The target is a eukaryotic isopentenyl-diphosphate Delta-isomerase, which interconverts the two building blocks of isoprenoids. The site is a helical patch with tyrosines and charged side chains, bordered by loops rich in glycine and acidic residues.

Target sequence: MSEKRKDPEVTDDVNDTPKDTQPAEKAQKTDVSTEQPKQTVEDSLENSEEEMKTSWDGTGTQEELMYKDECILVDENDVVVGHENKYASHRFVPETPTGKLHRAFSVFLFNEEGKLLLQQRASDKITFPDVWTNTCCSHPLYGYSPTEIDTPEDLANLTLFGVKRAAVRKLDQELGIKKDDIPIENFKYLTRLHYCAKDEVTYGPDAEWGEHEVDYILFIKAKVSMTPNPEEVRDTKYVTAEELKEMMHVDSGLKWSPWFRIIAEKFLYEWWESLETALTTDKFVDNTTIHHVL

The starting design is an 80-residue minibinder with three helices: DDDDEDDEAMLAELAEEFEKIEEKYGDDADDALLDLLEAFVERLPGNTARARRIKRLAWRLFFAVLERFERQKRERRERQ

Predicted complex (target, then binder):
């Protein structure tokens, strides 16, 4: 009866099939969310952008979206291999000890003065609550129309409107930033990171939650108005690079997402020091490798 | 107010049905409990702050049951 819980008693539950090289089949699963209690797939695909106009009056709670939203599963080469709901993708359990590798994005938004917008994640988020991080971190989703899945050609020519549409959607949902303030063509892709971390800070060494992702780094410079969604965001702050270094100093007592710490240590300050070059040229763009960061 | 009384009645009904399912199915109850919880959140009217809080709690319970369901299925496979 409960088809979405698909009795996984078969031995195939080990779900070692992330190696399934079936890139064409990933696009076929666009209608996975066709079940009537969750609205039609078409409603989900089109309504998500409209539903994000006011995060307080929007559809779905954080938990509901975690169960219903479908991550785009990829292999280590960023080839689409399937899809899976966000709940299952982030479970670090014996069947999937490092969850399921999926696409993600990290937005770094700079205001007109060149200050970086940070967010602090809400205290009741299931993964990585209360940590400070870059402007917005989330996922392109399977089943959207227009699609949030970028092809190898989209990456090669740097259009990447799939992940950029997802960024616009989540900036609205989490921060109340409207799409007119963040024109999709103004997002600049820089690089991809392969990142994996268990949320041990929140749940201890036996944590069953974590992140395992190919993370697309996106820069944008914009003047925005915000209405942060308290289900997602606890606080926000614009910082200079010097202020960020002070905040990240061990004596500050602040908690930071592991992915942001890695990005800041390896990439952020070089890009930020030359922000206009990063935004307007391809000097820092890497669309041929994936940086494996642990 | 009337919305509070309706919500309390729905929660009481949920608790009653939850217990019935556990009594009827025992260790195999979790699939039916997941169906019950999903149907419950779909029935909650509106998007008021109270309704959203109740939906969030019901979904958190859904995840707890789902985690238990998955764990029990893993344990059965290991015994086979």
């Amino acid at each position: 009866m409960s088809e979405k819980r698909k009795d996984p008693e078969v031995t195939d539950d080990v779900n070692d099939t992330p190696k399934d090289t079936q890139p064409a089949e990933k696009a076929q699963k666009t209608d996975v969310s066709t079940e009537q209690p969750k609205q039609t797939v078409e409603d989900s695909l089109e309504n998500s952008e409209e539903e994000m106009k006011t995060s307080w009056d929007g559809t779905g709670t954080q938990e509901e979206l975690m169960y219903k939203d479908e991550c785009i599963l990829v292999d280590e080469n960023d080839v689409v291999v399937g899809h899976e709901n966000k709940y299952a993708s982030h479970r670090f359990v014996p069947e999937t000890p490092t969850g399921k590798l999926h696409r993600a994005f990290s937005v770094f938004l700079f205001n007109e003065e060149g200050k970086l917008l940070l967010q602090q994640r809400a205290s009741d988020k299931i993964t990585f609550p209360d940590v400070w991080t870059n402007t917005c971190c989330s996922h392109p989703l399977y089943g959207y129309s227009p699609t949030e899945i970028d092809t190898p050609e989209d990456l090669a020519n740097l259009t990447l409107f799939g992940v950029k549409r997802a960024a616009v959607r989540k900036l609205d949902q989490e921060l109340g930033i409207k799409k007119d303030d963040i024109p999709i063509e103004n997002f600049k892709y820089l690089t991809r990171l392969h990142y994996c971390a268990k949320d041990e800070v929140t749940y201890g060494p036996d944590a069953e939650w974590g992140e395992h992702e190919v993370d697309y780094i996106l820069f944008i410079k914009a003047k925005v108005s915000m209405t942060p969604n308290p289900e997602e965001v606890r606080d926000t702050k614009y910082v200079t690079a010097e202020e960020l270094k002070e905040m990240m100093h061990v004596d500050s007592g602040l908690k930071w997402s592991p992915w942001f710490r890695i990005i800041a240590e390896k990439f952020l300050y070089e890009w930020w020091e030359s922000l206009e070059t990063a935004l307007t040229t391809d000097k820092f763009v890497d669309n041929t490798t994936i940086h494996h960061v642990l | 107010d009337d919305d509070d009384e309706d919500d309390e009645a729905m929660l009481a009904e949920l608790a009653e049905e939850f217990e019935k399912i556990e009594e009827k199915y025992g260790d195999d109850a979790d699939d039916a409990l997941l169906d019950l919880l999903e149907a419950f959140v779909e029935r909650l009217p509106g998007n008021t702050a109270r309704a959203r809080r109740i939906k969030r709690l019901a979904w958190r319970l859904f995840f707890a049951v789902l985690e238990r369901f998955e764990r029990q299925k893993r344990e059965r496979r290991e015994r086979q």

Every structure here is computed, and each verdict on binding is a prediction drawn from the modelled interface rather than a measurement.

Q: Binder Arg60, on helix 3, forms a salt bridge with target Glu63, rests against Ile126 and hydrogen-bonds to the Asp124 backbone. What does R60Y do?

A: It is predicted to bind far worse, and no reliable pose emerges. Tyrosine probably cannot replace a positive charge in this acidic spot.

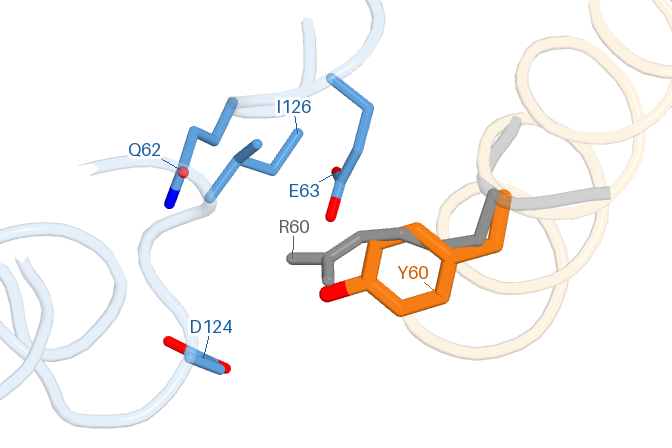
R60Y laid onto the earlier pose, with the old side chain gray, the new one orange and target Gln62, Glu63, Asp124 and Ile126 blue. Throughout, dashed lines are the polar contacts of just the one model drawn; the text follows the consensus of the predictions, so the two can differ.

Q: Binder Leu34 touches target Arg5, while binder Phe63 lies against target Glu63, Met66, Tyr67, Tyr87 and Ile126. How does L34F+F63H fare?

A: Predicted affinity is much lower, with the binder's placement uncertain. Polar histidine may suit this largely hydrophobic patch poorly, though the added bulk at 34 could also be responsible.

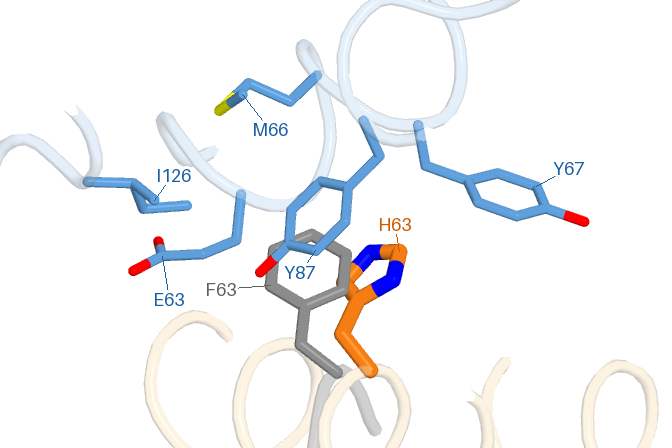
F63H with target Glu63, Met66, Tyr67, Tyr87 and Ile126.

Q: What about F63L alone, which swaps that same ring and its broad contacts for a branched side chain?

A: This variant comes out ahead in the prediction and becomes the working design. Leu63 touches just target Glu63, but the pose shifts: binder Leu34 meets target Tyr67, binder Glu38 pairs with target Lys68, and binder Arg52 reaches target Thr61. Binder Asn47 loses its hydrogen bond to target Gly58. The smaller side chain may let the helices settle more favorably.

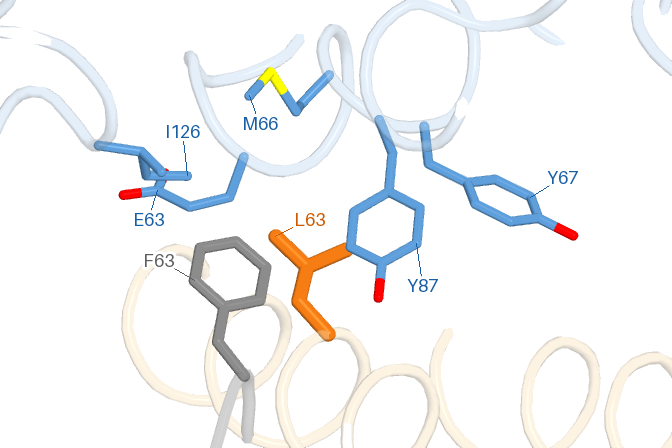
F63L with target Glu63, Met66, Tyr67, Tyr87 and Ile126.

Q: Binder Lys20, on helix 1, has no lasting contact with the target. What follows from K20R?

A: Predicted binding is about the same, so the change is not kept. Arginine preserves the charge and likewise stays off the interface.

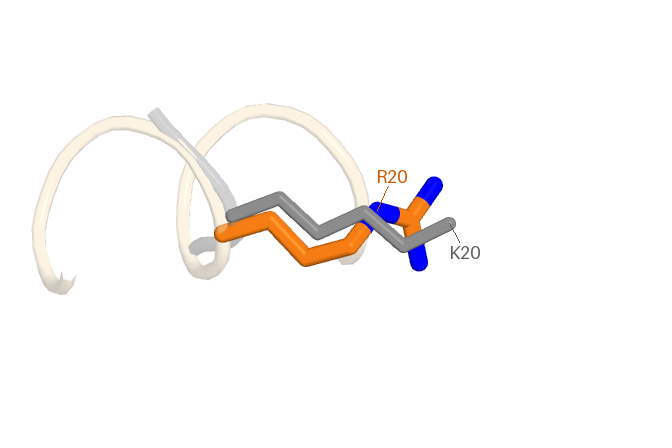
K20R, with the old binder laid onto the new pose and no target residue nearby.

Q: Neither Asp30 nor Leu37, on binder helix 2, steadily touches the target. What does D30E+L37V do?

A: The pair is predicted to boost binding and is carried forward. Glu30 lies against target Tyr67 and hydrogen-bonds to it, Val37 makes no contact, and binder Arg52 loses packing against target Thr61 and Glu231. Glutamate's longer reach is a plausible cause, although neither change is tested alone.

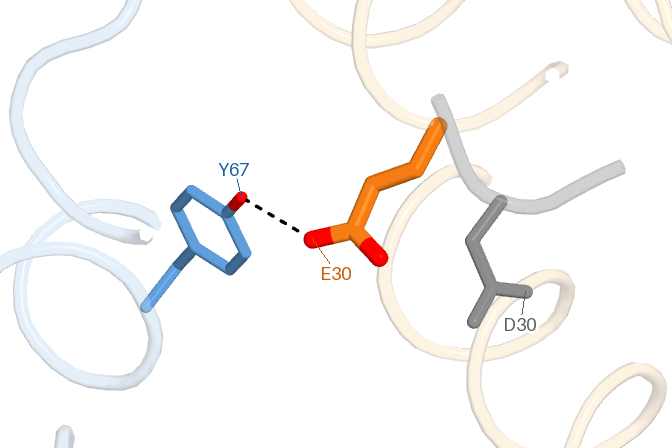
D30E beside target Tyr67.

Q: Binder Asp31 and Glu42 now lack steady partners. Binder Glu67 touches target Tyr87 and Arg91, near the like charge of Glu208. How does D31P+E42A+E67G compare?

A: It comes out about level in the prediction and is set aside. Pro31 and Ala42 find no partners, while Gly67 keeps a backbone hydrogen bond to target Tyr87. Binder Leu63 trades target Met66 for Tyr87, and binder Glu70 loses its hydrogen bond to that tyrosine. Relief of repulsion may offset the lost contacts.

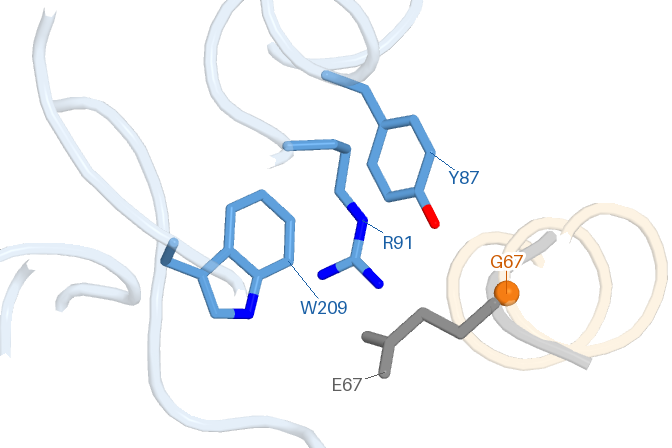
E67G with target Tyr87, Arg91 and Trp209.

Q: Binder Glu8 sits on helix 1, off the interface. What is the effect of E8A?

A: Predicted affinity hardly moves, and the working design stands. Ala8 makes no contact either. A salt bridge from binder Arg77 to target Glu95 disappears, suggesting that it contributes little.

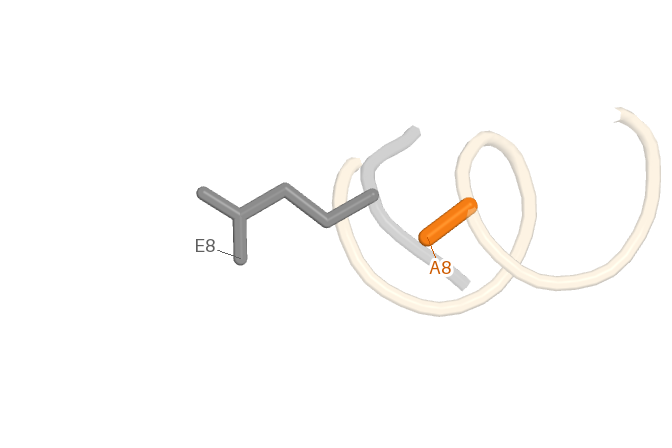
E8A, with no target residue close enough to draw.

Q: Binder Gln72 lies on helix 3 without a steady target partner. What happens with Q72L?

A: The variant is predicted to bind about as well and is not adopted. The pose shifts, but the leucine finds no target surface to cover.

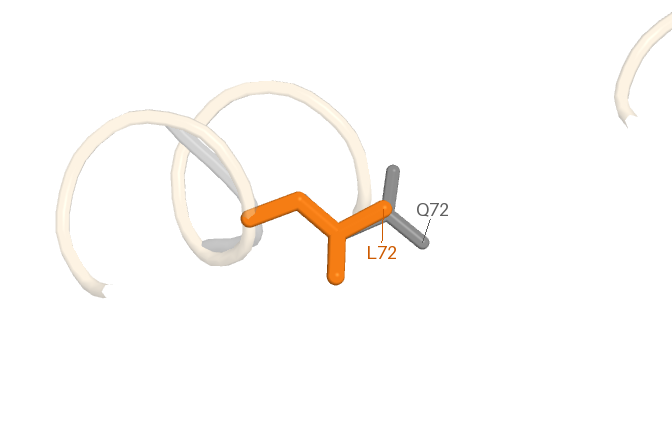
Q72L, with the old binder laid onto the new pose and no target residue nearby.

Q: Binder Arg60 still holds target Glu63 and the Asp124 backbone, and binder Phe62 leans on target Tyr67. How does R60N+F62Y fare?

A: It falls far behind in the prediction, with no dependable pose. Asparagine is short and neutral, so, as with R60Y, the missing arginine is a likely cause. The new hydroxyl at 62 may also contribute.

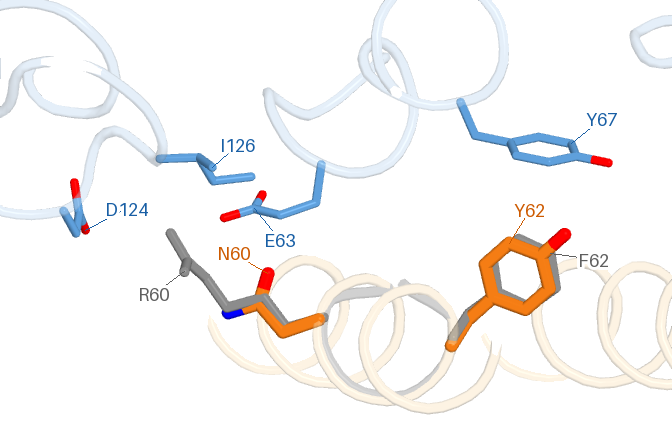
R60N+F62Y laid onto the earlier pose, with target Glu63, Tyr67, Asp124 and Ile126.

Q: Binder Arg56 forms salt bridges with target Glu63 and Asp124 and touches Thr61 and Glu231. What does R56Y do?

A: It is predicted to diminish binding sharply. Tyr56 touches only target Glu63, and the pose moves. Binder Arg52 lets go of target Gly60 and Glu231, and binder Arg60 loses target Asp124. New contacts from binder Glu67 to target Arg91 and Trp209 do not compensate. Arg56 appears to anchor its neighbors as well as pairing with the acids.

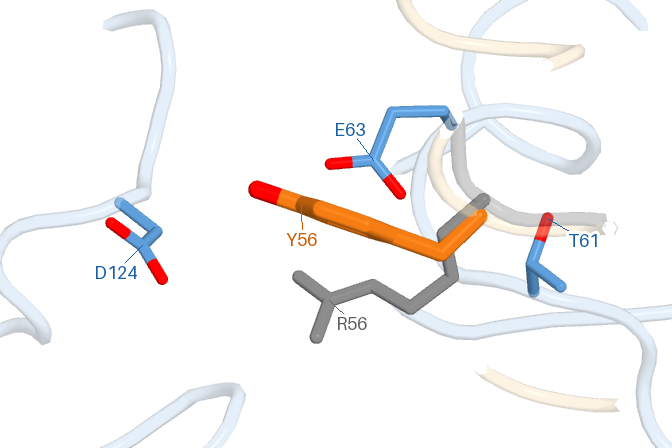
R56Y with target Thr61, Glu63 and Asp124, the old binder laid onto the new pose.

Q: Binder Glu30 hydrogen-bonds to target Tyr67, binder Leu63 touches target Glu63 and Met66, and binder Arg74 lies on target Pro94 while pairing with Glu95. What comes of E30F+L63M+R74V?

A: Predicted affinity is far lower, and the binder cannot be placed with confidence. Phenylalanine cannot supply that hydrogen bond, nor valine the salt bridge, and methionine may fit differently. Their effects cannot be separated.

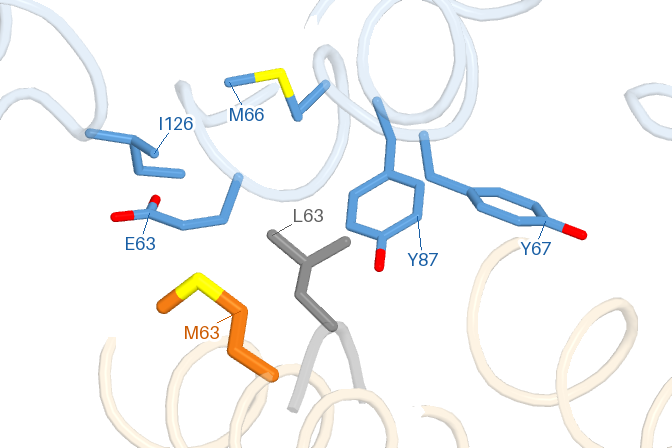
L63M laid onto the earlier pose, with target Glu63, Met66, Tyr67, Tyr87 and Ile126.

Q: Binder Leu34 touches target Tyr67, binder Arg56 bridges target Glu63 and Asp124, and binder Leu66 contacts target Tyr67 and Tyr87. How does L34P+R56W+L66F compare?

A: This variant is predicted to bind much worse and yields no trustworthy pose. Another aromatic at 56 probably repeats the trouble with tyrosine, while proline may distort helix 2 and Phe66 may crowd the target's rings.

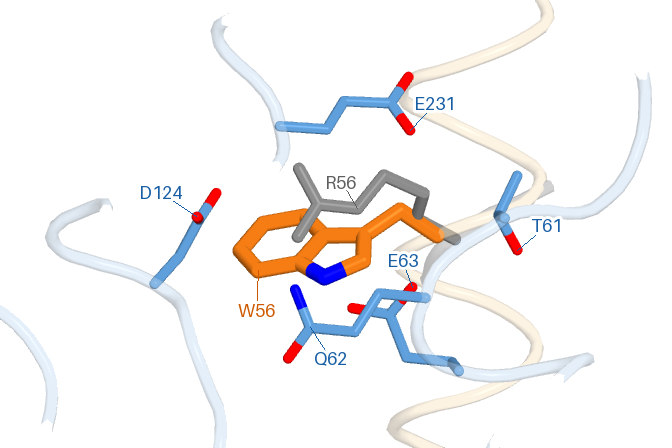
R56W laid onto the earlier pose, with target Thr61, Gln62, Glu63, Asp124 and Glu231.

Q: Asp3, near the binder's amino terminus, has no regular target contact. What does D3E do?

A: Predicted binding is essentially unchanged, so Asp3 stays. Although the pose shifts, the longer acid gains no partner.

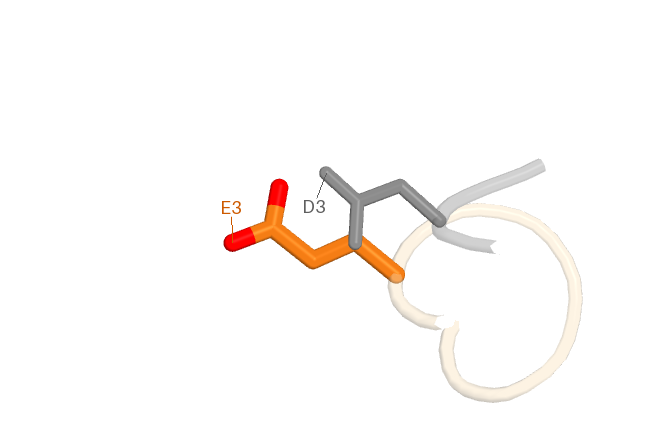
D3E, with no target residue close enough to draw.

Q: Binder Glu22, Asp31 and Ala64, one on each helix, all lack steady target contacts. What follows from E22L+D31P+A64E?

A: Predicted affinity is higher, making this the working design. None of the new side chains steadily touches the target. Elsewhere, binder Arg52 regains target Thr61, binder Leu63 reaches target Tyr87 and binder Glu67 forms a salt bridge with target Arg91, while binder Arg77 loses target Glu95. The benefit seems indirect, and the contacts do not reveal which change produces it.

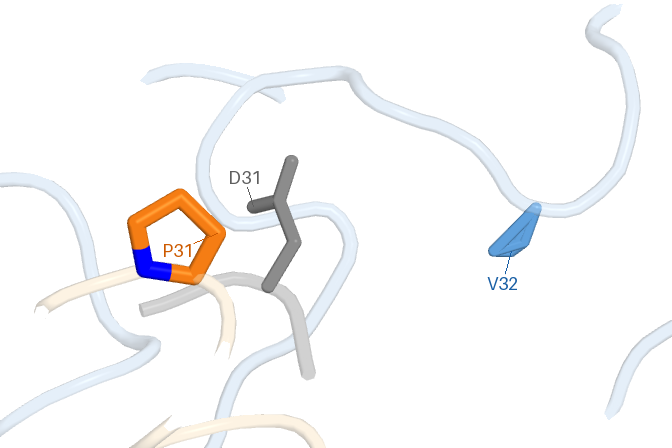
D31P near target Val32.

Q: Binder Leu63 now touches target Glu63, Met66 and Tyr87, whereas binder Glu5 and Glu64 have no target partners. How does E5A+L63F+E64K fare?

A: It comes out behind in the prediction. Phe63 adds target Tyr67 and Ile126 to its contacts, and binder Trp59 also meets that tyrosine. However, binder Glu30, Arg52 and Glu67 lose packing against target Tyr67, Thr61 and Tyr87, respectively. The ring may unsettle the wider interface, which would agree with F63L, though the two charge changes could matter too.

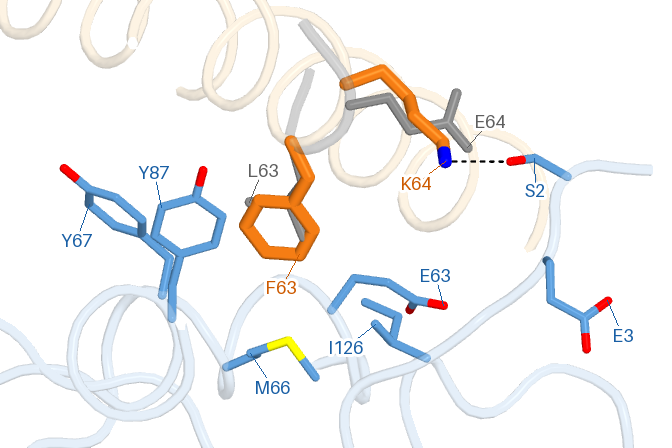
L63F+E64K with target residues including Glu63, Met66, Tyr67, Tyr87 and Ile126.

Q: Binder Arg52 hydrogen-bonds to the backbone of target Gly58, Thr59 and Gly60, touches Thr61 and pairs with Glu231. Binder Leu63 and Leu66 cover the patch around target Met66, Tyr67 and Tyr87. What does R52F+L63R+L66I do?

A: The combination is predicted to diminish binding greatly, leaving no credible pose. Phenylalanine cannot donate those hydrogen bonds, Arg63 may bury a charge, and isoleucine reshapes the packing. Any of these could contribute.

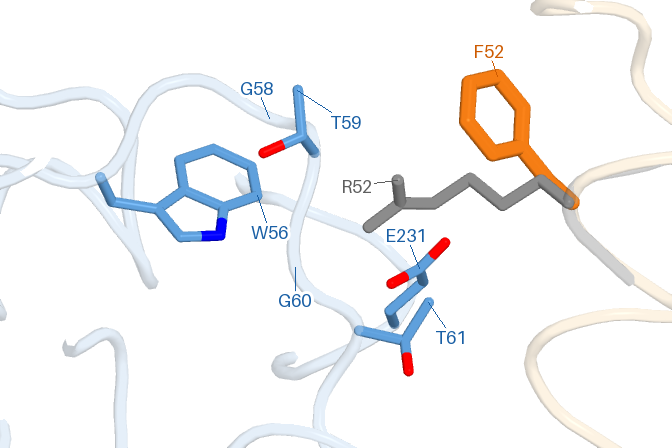
R52F laid onto the earlier pose, with target Trp56, Gly58, Thr59, Gly60, Thr61 and Glu231.

Q: Binder Arg52 grips that glycine-rich loop and target Glu231, while binder Arg74 engages target Pro94 and Glu95. What happens with R52Q+R74M?

A: The variant lands far behind in the prediction. Gln52 only grazes target Thr61, and Met74 scarcely reaches target Glu95. Losing both salt bridges and the loop hydrogen bonds probably explains this, though each position's share is unknown.

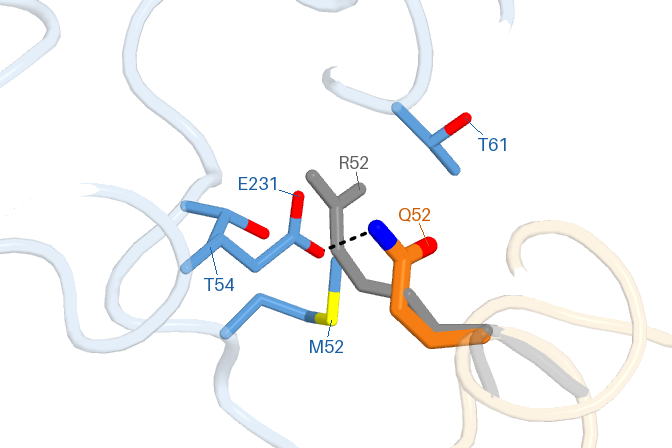
R52Q with target Met52, Thr54, Thr61 and Glu231, the old binder laid onto the new pose.

The best design overall carries E22L+D30E+D31P+L37V+F63L+A64E and is predicted to bind far better than the start, with a confidently modelled interface.

Final sequence: DDDDEDDEAMLAELAEEFEKILEKYGDDAEPALLDLVEAFVERLPGNTARARRIKRLAWRLFLEVLERFERQKRERRERQ

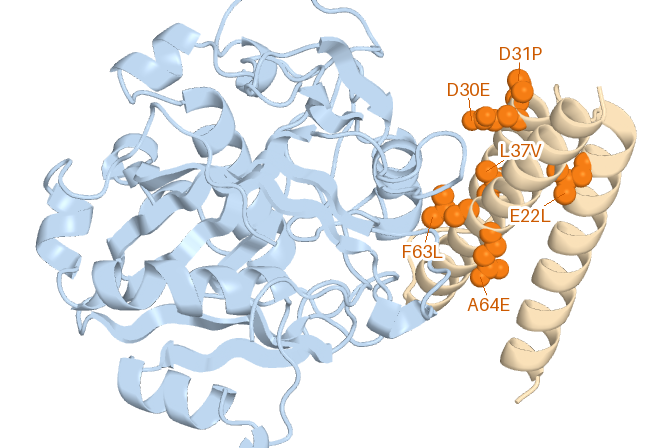
The final complex, with the target pale blue, the binder pale orange and side chains that differ from the start as orange spheres.

Against this target, the predictions favor a row of arginines on binder helix 3. Arg56 and Arg60 engage target Glu63 and Asp124, and both are supported by single changes. Binder Arg52, at the target's glycine-rich loop and Glu231, and binder Arg74, at target Glu95, also look valuable, though they are only replaced alongside other changes.

Around target Met66, Tyr67 and Tyr87, the predictions favor hydrophobic packing, with leucine preferred to phenylalanine at binder position 63. Binder Leu34, Phe62 and Leu66 complete that surface, with Trp59 alongside. At its edges, the best design uses glutamates at binder positions 30, 38, 67 and 70 to meet the target's tyrosines, Lys68 and Arg91.

The changes to avoid are neutral or aromatic replacements for those arginines and, less certainly, bulky or polar side chains at binder position 63. Single changes away from the interface leave predicted binding about where it is, although a combination of them can help indirectly.